# An antibody Fv against a Runella response regulator receiver

The site on this response regulator receiver from Runella mixes exposed nonpolar side chains with acids, histidines and open backbone groups. A binder must cover the greasy patches without leaving the polar groups stripped of water and unpaired. All structures and binding outcomes here come from computation rather than experiment.

Target: MTNELLLIDDDKFFIMMAKKMVAKCALHPSPLTFENGRLALDHLKEVYNTENVFILLLDINMPIMDGWGLLEGLKAFASPENTFVVMVTSSTDEADIKKAHQSPFVVDYLTKPLMSHTLNRLRDIPALHPFFLPKN

Starting Fv: VH: QVQLVQSGAEVKKPGSSVKVSCKASGYTFGRFLLHWVRQAPGQGLEWIGYIVPGYDYTEYNQNFKDKATITADESTNTAYMELSSLRSEDTAFYFCARQGNRTSYWGQGTTVTVSS VL: DIQLTQSPSSLSASVGDRVTMSCKSSQSLRNEGLEIDYLAWYQQKPGKAPKLLIYWATSLQSGVPSRFSGSGSGTDFTLTISSLQPEDIATYYCHQYQLKTTFGGGTKLEIK

The predicted pose of the binder on its target:
Amino acid sequence: MTNELLLIDDDKFFIMMAKKMVAKCALHPSPLTFENGRLALDHLKEVYNTENVFILLLDINMPIMDGWGLLEGLKAFASPENTFVVMVTSSTDEADIKKAHQSPFVVDYLTKPLMSHTLNRLRDIPALHPFFLPKN
Amino acid sequence: QVQLVQSGAEVKKPGSSVKVSCKASGYTFGRFLLHWVRQAPGQGLEWIGYIVPGYDYTEYNQNFKDKATITADESTNTAYMELSSLRSEDTAFYFCARQGNRTSYWGQGTTVTVSS
Amino acid sequence: DIQLTQSPSSLSASVGDRVTMSCKSSQSLRNEGLEIDYLAWYQQKPGKAPKLLIYWATSLQSGVPSRFSGSGSGTDFTLTISSLQPEDIATYYCHQYQLKTTFGGGTKLEIK
């Protein structure tokens, strides 16, 4: 419809909790979920267009294709003008933070666990703010 | 390619109003903040406010909330800024702008001159 | 609201000089997760729109000469021109862009 929110993480318990938090925060009515980078990338290749906005909550460590592989794959067709990635991961490794910083798609880096106050911070990320404005 | 094209220069008398347009292309107009900024002669940049056209949502600098009205028309991808009750102090260069995280897109600017 | 204070308000230097100018924010602009600051530097020449030089306080925009650099974090920021060129005559603005955006008062750079 207008904004797509993608939850990309191989941890099924985390995905279930994240969906509940997204609903609790009224962040998005219908987030999509993917268990690895390959599934998410394949979906995006099929539906990508410049008319929509794509917001990805992306874990690093996943089987088949990890978060870095997804970020690399996005370069083939996506634009950082309508595709935004927030890393949501257990890693506090400085090397991972620097690597995320270098991607043209990444706009924030959040450490798990994802609490409702942490998730509501997405509204205050300048690049994402317009997509989370209150609606009547 | 993102472009913002503004309407031409205006000369107005005190007490009148003016409406400056900003036509956007190269991005989804209704989903992003579009800012208005003024610059009086010899002065710095002063933020007026923004609109998110698709949500009909505006925020204003406190100093401009009784002076400026920002609107948009999604059917023409055009934003507007109207200044009311013009005074000589409103003589300035007016810009529209879209600020990205790593990028910045500005209109060419519109001169508004208020004189008797 | 976040206030930005630039200093000096004007500055005069010779071609080849190293030039620095300062921007101080009333509140931290830091994003601790990505380790960036929501501070930009702009160059503006008379009659022209501002041109983005530096984003995230320290990241050089594509196509901007490498003699420009940004440094600092949190509340204190610096723009540096390592070797001033004649075409660098302009007014320079810092700009915070968290939500309600704010510009500094500017530093007018002139060549002696």

HC and LC denote the binder's heavy and light chains, each numbered sequentially rather than by an antibody scheme. Each variant is built on and compared with the parent, the best design so far.

## The heavy-chain loops and CDR-L1

Relative to the starting parent, HC Tyr57Leu + LC Ile36Glu + LC Tyr38Leu is predicted to strongly disfavor complex formation. The original residues pack against target Leu133, His101 and Pro126, respectively, but the variant has no reliable pose. One possible cause is the added acid in a loop already near target Glu94 and Asp108.

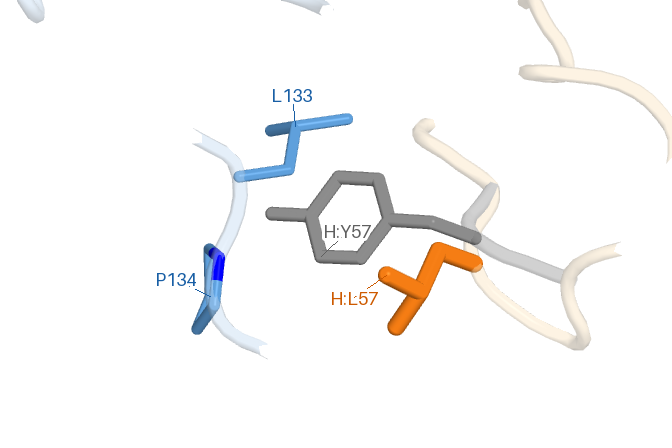
HC Tyr57Leu is laid onto the parent's pose, with the old side chain gray, the new one orange, and target Leu133 and Pro134 blue. Throughout, dashed lines are the polar contacts of just the one model drawn; the text counts only contacts that most of the models share.

Against the parent, HC Arg31Ile + HC Val52Ile loses heavily on predicted binding. HC Arg31 hydrogen-bonds to the target Glu51 backbone and lies against target Val53 and Phe131, while HC Val52 meets target Pro130 and Leu133. The variant cannot be placed with confidence. Isoleucine's side chain cannot donate a hydrogen bond, which may contribute.

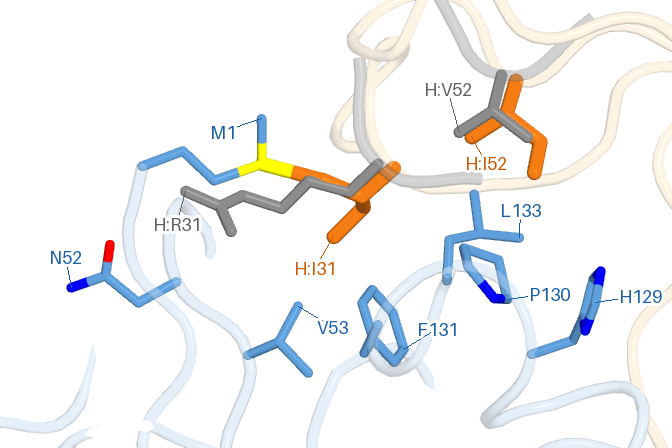
HC Arg31Ile + HC Val52Ile is shown with target Val53, Pro130, Phe131 and Leu133.

Under HC Asn101Leu + LC Asn31Lys + LC Tyr38Ile, modelled binding is far worse. In the parent, HC Asn101 rests on target Ala127, LC Asn31 hydrogen-bonds to target Asp108, and LC Tyr38 covers target Pro126. No dependable pose emerges, so the contacts cannot identify the cause.

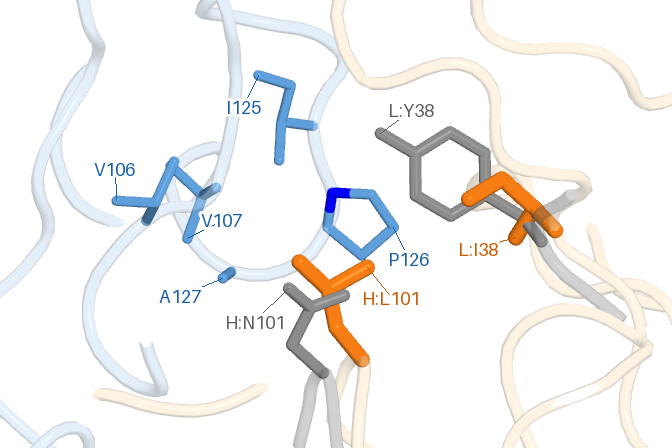
HC Asn101Leu + LC Tyr38Ile is shown with target Val107, Pro126 and Ala127.

## CDR-H3, CDR-L3 and neighboring loops

Predicted binding under HC Phe32His + HC Asn101His + LC Tyr97Phe is improved. HC His101 keeps the contact with target Ala127 and also reaches target Val107, suggesting that a polar ring fills this space better than a short amide. HC His32 only grazes target Glu81, where phenylalanine packs, and LC position 97 stays at the fringe of target Pro126. No change is tested alone, and all three pass into the new parent.

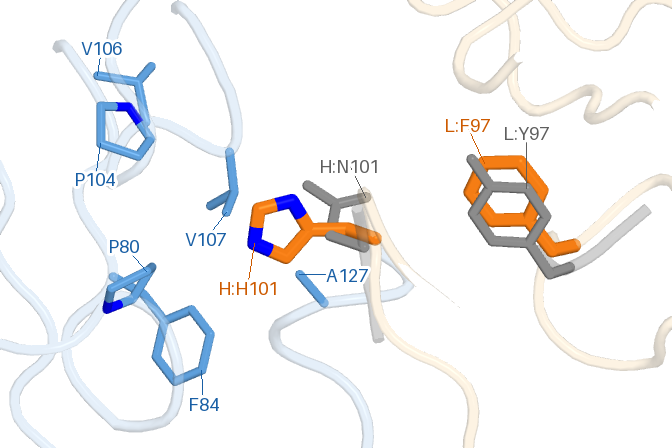
HC Asn101His + LC Tyr97Phe is shown with target Pro104, Val107 and Ala127.

The HC Leu33Val + LC Ile36Leu + LC Leu99Met variant shows poorer computed binding. The LC replacements still meet target His101 and His129, but the shorter HC Val33 scarcely reaches target Pro130. HC Tyr50 also loses a hydrogen bond to target His129, and LC Leu34 leaves target Ala100. Looser packing is a plausible explanation, and the parent stands.

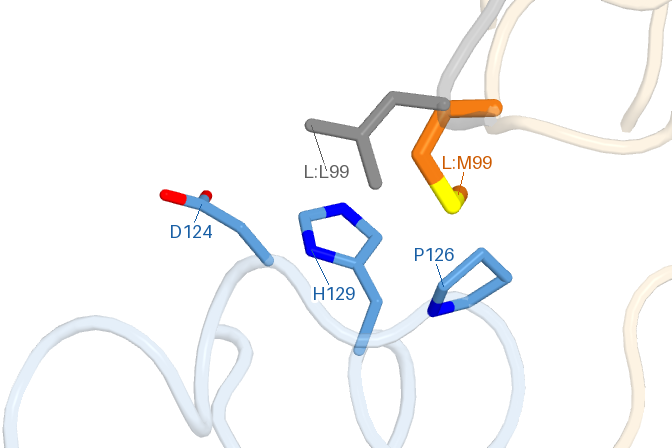
LC Leu99Met is shown with target Asp124, Pro126 and His129.

## Around the target's acids and exposed backbone

Relative to the parent, LC Asn31Asp + LC Gly33Pro is expected to sharply disfavor complex formation. The variant has no trustworthy pose. Aspartate may be repelled by target Asp108, the asparagine's hydrogen-bond partner. Proline may also strain the loop where LC Gly33 skims target Ile97 and Tyr109.

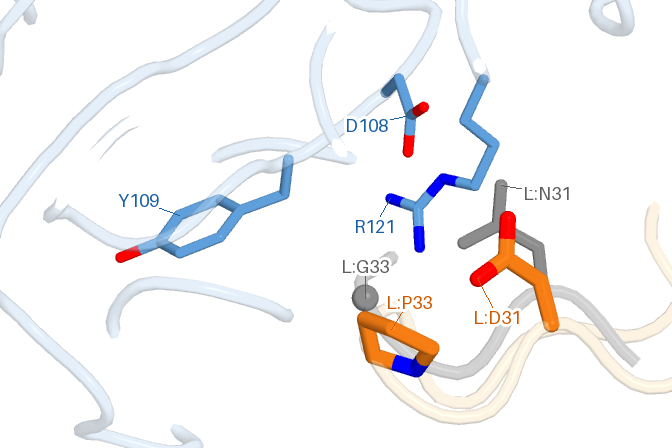
LC Asn31Asp + LC Gly33Pro is shown with target Asp108, Tyr109 and Arg121.

Against the parent, HC Tyr57Phe + HC Arg98Met + LC Gly33Val loses by a wide margin on modelled binding. Its placement is uncertain. Phenylalanine could in principle keep the contact with target Leu133, but neutral methionine cannot replace the salt bridge from HC Arg98 to target Glu81. Valine may also crowd the LC loop near target Tyr109.

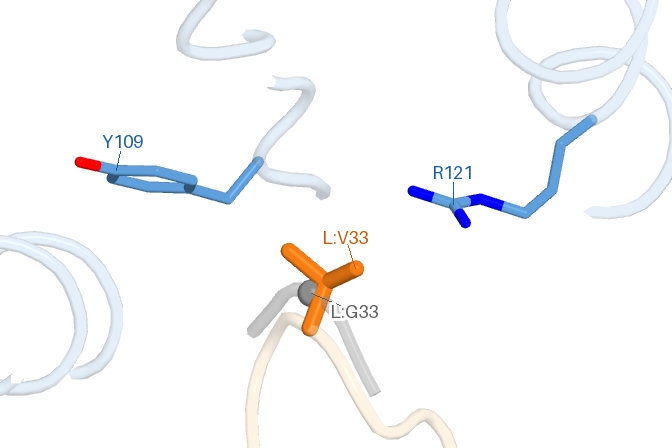
LC Gly33Val is shown with target Tyr109 and Arg121.

Under HC Arg31Val + HC Leu33Ile + LC Ser59Asn, predicted binding is worse. HC Val31 retains arginine's packing against target Met1, Val53 and Phe131, but not its hydrogen bond to the target Glu51 backbone. HC Ile33 still covers target Pro130, and LC position 59 still only brushes target His101. The missing hydrogen bond is therefore the likeliest cause.

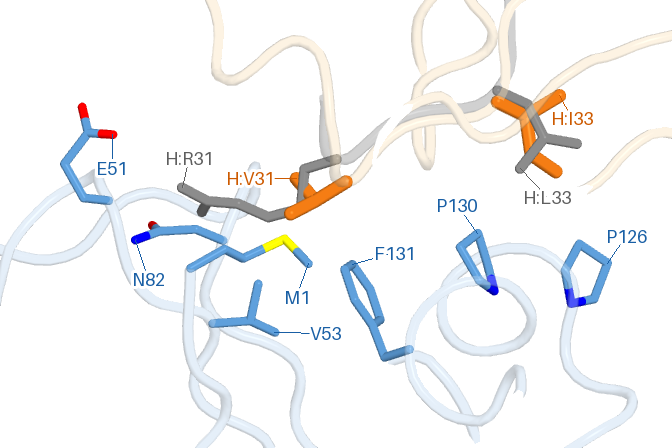
HC Arg31Val + HC Leu33Ile is shown with target Met1, Glu51, Val53, Pro130 and Phe131.

Computed binding under HC Arg102Lys + LC Tyr38Phe is severely impaired. Lysine keeps the hydrogen bonds to the backbone of target His101 and Ser103, although it leaves target Pro104. LC Phe38 stays on target Pro126, and HC Tyr55 gains contact with target Pro130. These modest shifts do not explain so large a loss, though arginine's broad, flat guanidinium may suit the backbone carbonyls better than lysine's amine.

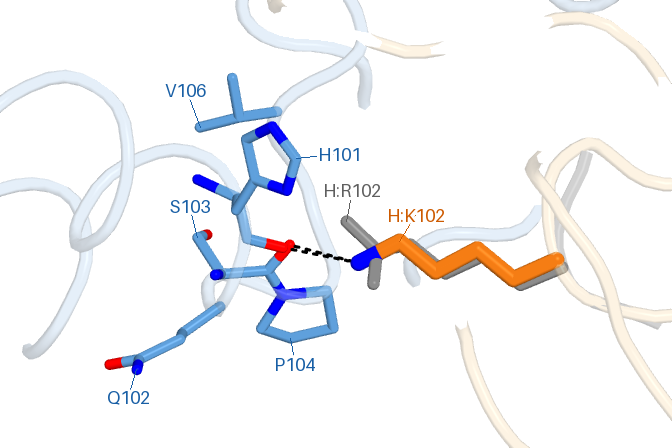
HC Arg102Lys is shown with target His101, Ser103, Pro104 and Val106.

## CDR-H1 and the light-chain loops

The HC Arg31Thr + LC Leu34His + LC Glu35His variant shows poorer predicted binding. LC His34 gives up leucine's packing with target Ala100, His101, Val107 and Tyr109, and hydrogen-bonds to target Asp108 and the Thr118 backbone. LC His35 removes an acid near target Glu94 and bonds through its backbone to target His101 and Tyr109. However, LC Asn31 loses target Asp108, and HC Thr31 loses target Glu51 and Val53. The new polar contacts apparently fail to offset the losses.

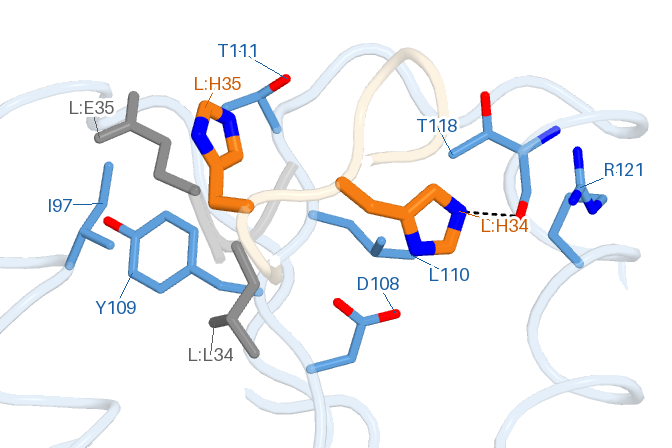
LC Leu34His + LC Glu35His is shown with target Asp108, Tyr109 and Thr118, with the parent laid onto the new pose.

Relative to the parent, HC Arg31Gly + HC Asp56Asn + LC Leu99Phe is modelled to strongly disfavor complex formation. Glycine forfeits arginine's bond to target Glu51 and its packing with target Met1, Val53 and Phe131. HC position 56 has no persistent contact in either form. LC Phe99 adds target Asp124 to its His129 contact, and HC Tyr55 gains hydrogen bonds, but removing the arginine probably outweighs these gains.

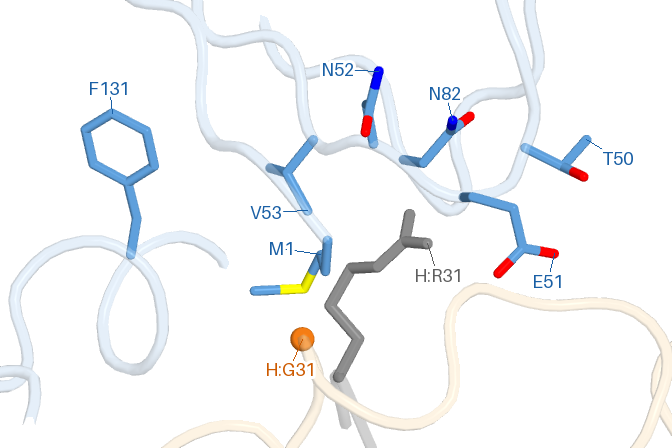
HC Arg31Gly is shown with target Met1, Glu51, Val53 and Phe131.

Against the parent, LC Glu35Leu + LC Ile36Gly + LC Gln98Gly wins on predicted binding. LC Glu35 lies on target Ile97, close to the like charge of target Glu94, whereas leucine settles against target His101, Asp108 and Tyr109. LC Gly36 relinquishes target His101, and LC position 98 remains marginal to target Pro126. New hydrogen bonds join LC Glu32 to target His117 and HC Tyr55 to the target Pro130 backbone, while LC Asn31 releases target Asp108. Less repulsion and a more flexible loop may together allow a better fit. This variant becomes the parent.

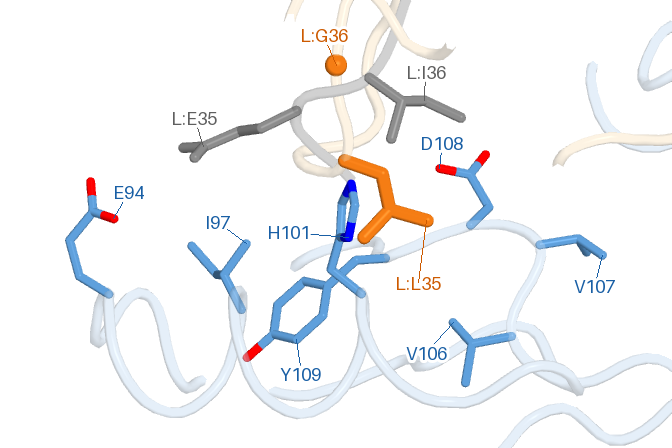
LC Glu35Leu + LC Ile36Gly is shown with target Glu94, Ile97, His101, Asp108 and Tyr109.

## CDR-H2 and the light-chain edge

Under HC Gly54Glu + LC Tyr38His + LC Tyr55Ile, modelled binding is essentially unaffected. Where glycine just brushes target Asn136, HC Glu54 meets target Met1 and forms a salt bridge with target Lys135. LC His38 loses a faint contact with target Ile125, and the framework residue LC Ile55 loses target His101. Gains and losses may cancel, or an exposed salt bridge may be worth little. The parent is retained.

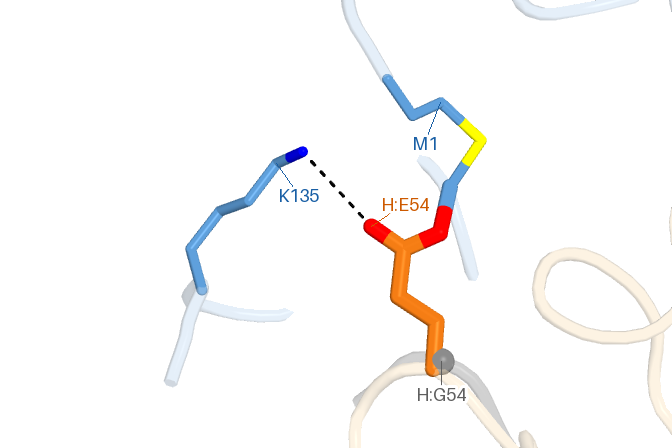
HC Gly54Glu is shown with target Met1 and Lys135.

Predicted binding under HC Gly54Leu + LC Gly33His is greatly impaired. Both glycines make only glancing contacts, whereas HC Leu54 reaches target Met1 and LC His33 hydrogen-bonds to target Asp108. Meanwhile, HC Tyr55 loses its packing and hydrogen bond at target Pro130, and LC Glu32 comes off target Thr118. The added bulk may displace more useful neighbors.

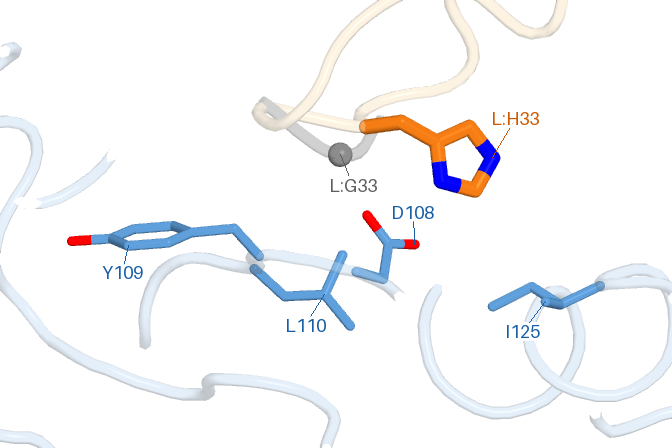
LC Gly33His is shown with target Asp108, Tyr109 and Leu110.

The HC Tyr57Val + LC Tyr55Leu variant shows better computed binding. Valine preserves the contact with target Leu133, while LC Leu55 withdraws from target His101. HC Arg102 now packs against that histidine and hydrogen-bonds to the target Ala100 backbone, and LC Leu35 also reaches Ala100. Similar Ala100 contacts accompany LC Tyr55Ile, so removing this ring may let neighbors settle closer. HC His32 loses target Glu81 and HC Tyr50 loses target His129, apparently at tolerable cost. Both changes are kept.

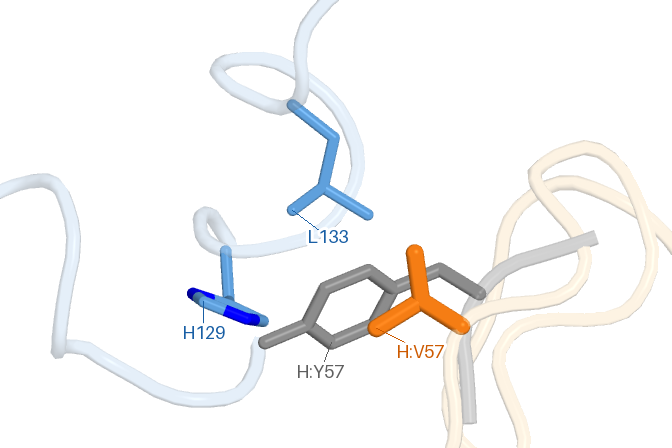
HC Tyr57Val is shown with target His129 and Leu133.

## The whole interface

The best design carries HC Phe32His + HC Tyr57Val + HC Asn101His + LC Glu35Leu + LC Ile36Gly + LC Tyr55Leu + LC Tyr97Phe + LC Gln98Gly. Its interface is confidently modelled, and its predicted binding is far better than that of the starting Fv.

Final Fv: VH: QVQLVQSGAEVKKPGSSVKVSCKASGYTFGRHLLHWVRQAPGQGLEWIGYIVPGYDVTEYNQNFKDKATITADESTNTAYMELSSLRSEDTAFYFCARQGHRTSYWGQGTTVTVSS VL: DIQLTQSPSSLSASVGDRVTMSCKSSQSLRNEGLLGDYLAWYQQKPGKAPKLLILWATSLQSGVPSRFSGSGSGTDFTLTISSLQPEDIATYYCHQFGLKTTFGGGTKLEIK

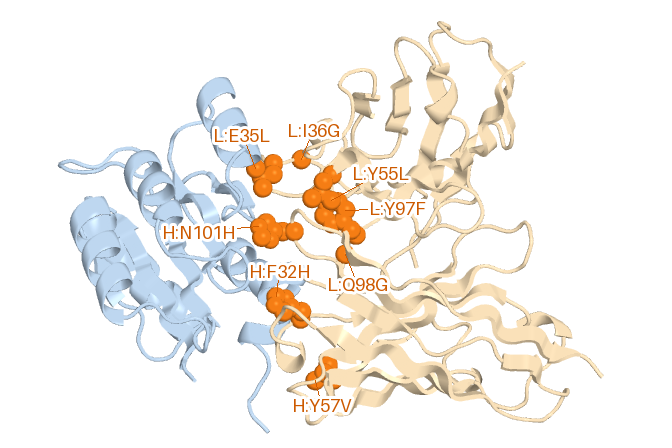
The final complex shows the target in pale blue and the binder in pale orange, with side chains that differ from the start as orange spheres.

On the heavy chain, the predictions favor arginines that pair with the target's backbone and charge. HC Arg31 bonds to the target Glu51 backbone, HC Arg98 to target Glu81, and HC Arg102 to the backbone of target Ala100, His101, Ser103 and Val106. A polar ring at HC 101 suits target Val107 and the Pro104 backbone. HC Leu33, Val52, Tyr55 and Val57 provide nonpolar cover around target Pro130 and Leu133.

On the light chain, they favor leucines at 34 and 35 along target Tyr109, flanked by glycines, and leucine at 99 against target His129. An acid fits at LC 32, where it meets target Arg121, His117 and Thr118.

Because every variant combines changes, advice on single positions remains inference. The predictions argue against replacing the three arginines, shortening HC Leu33, enlarging LC Gly33, or placing acids near target Glu94 and Asp108.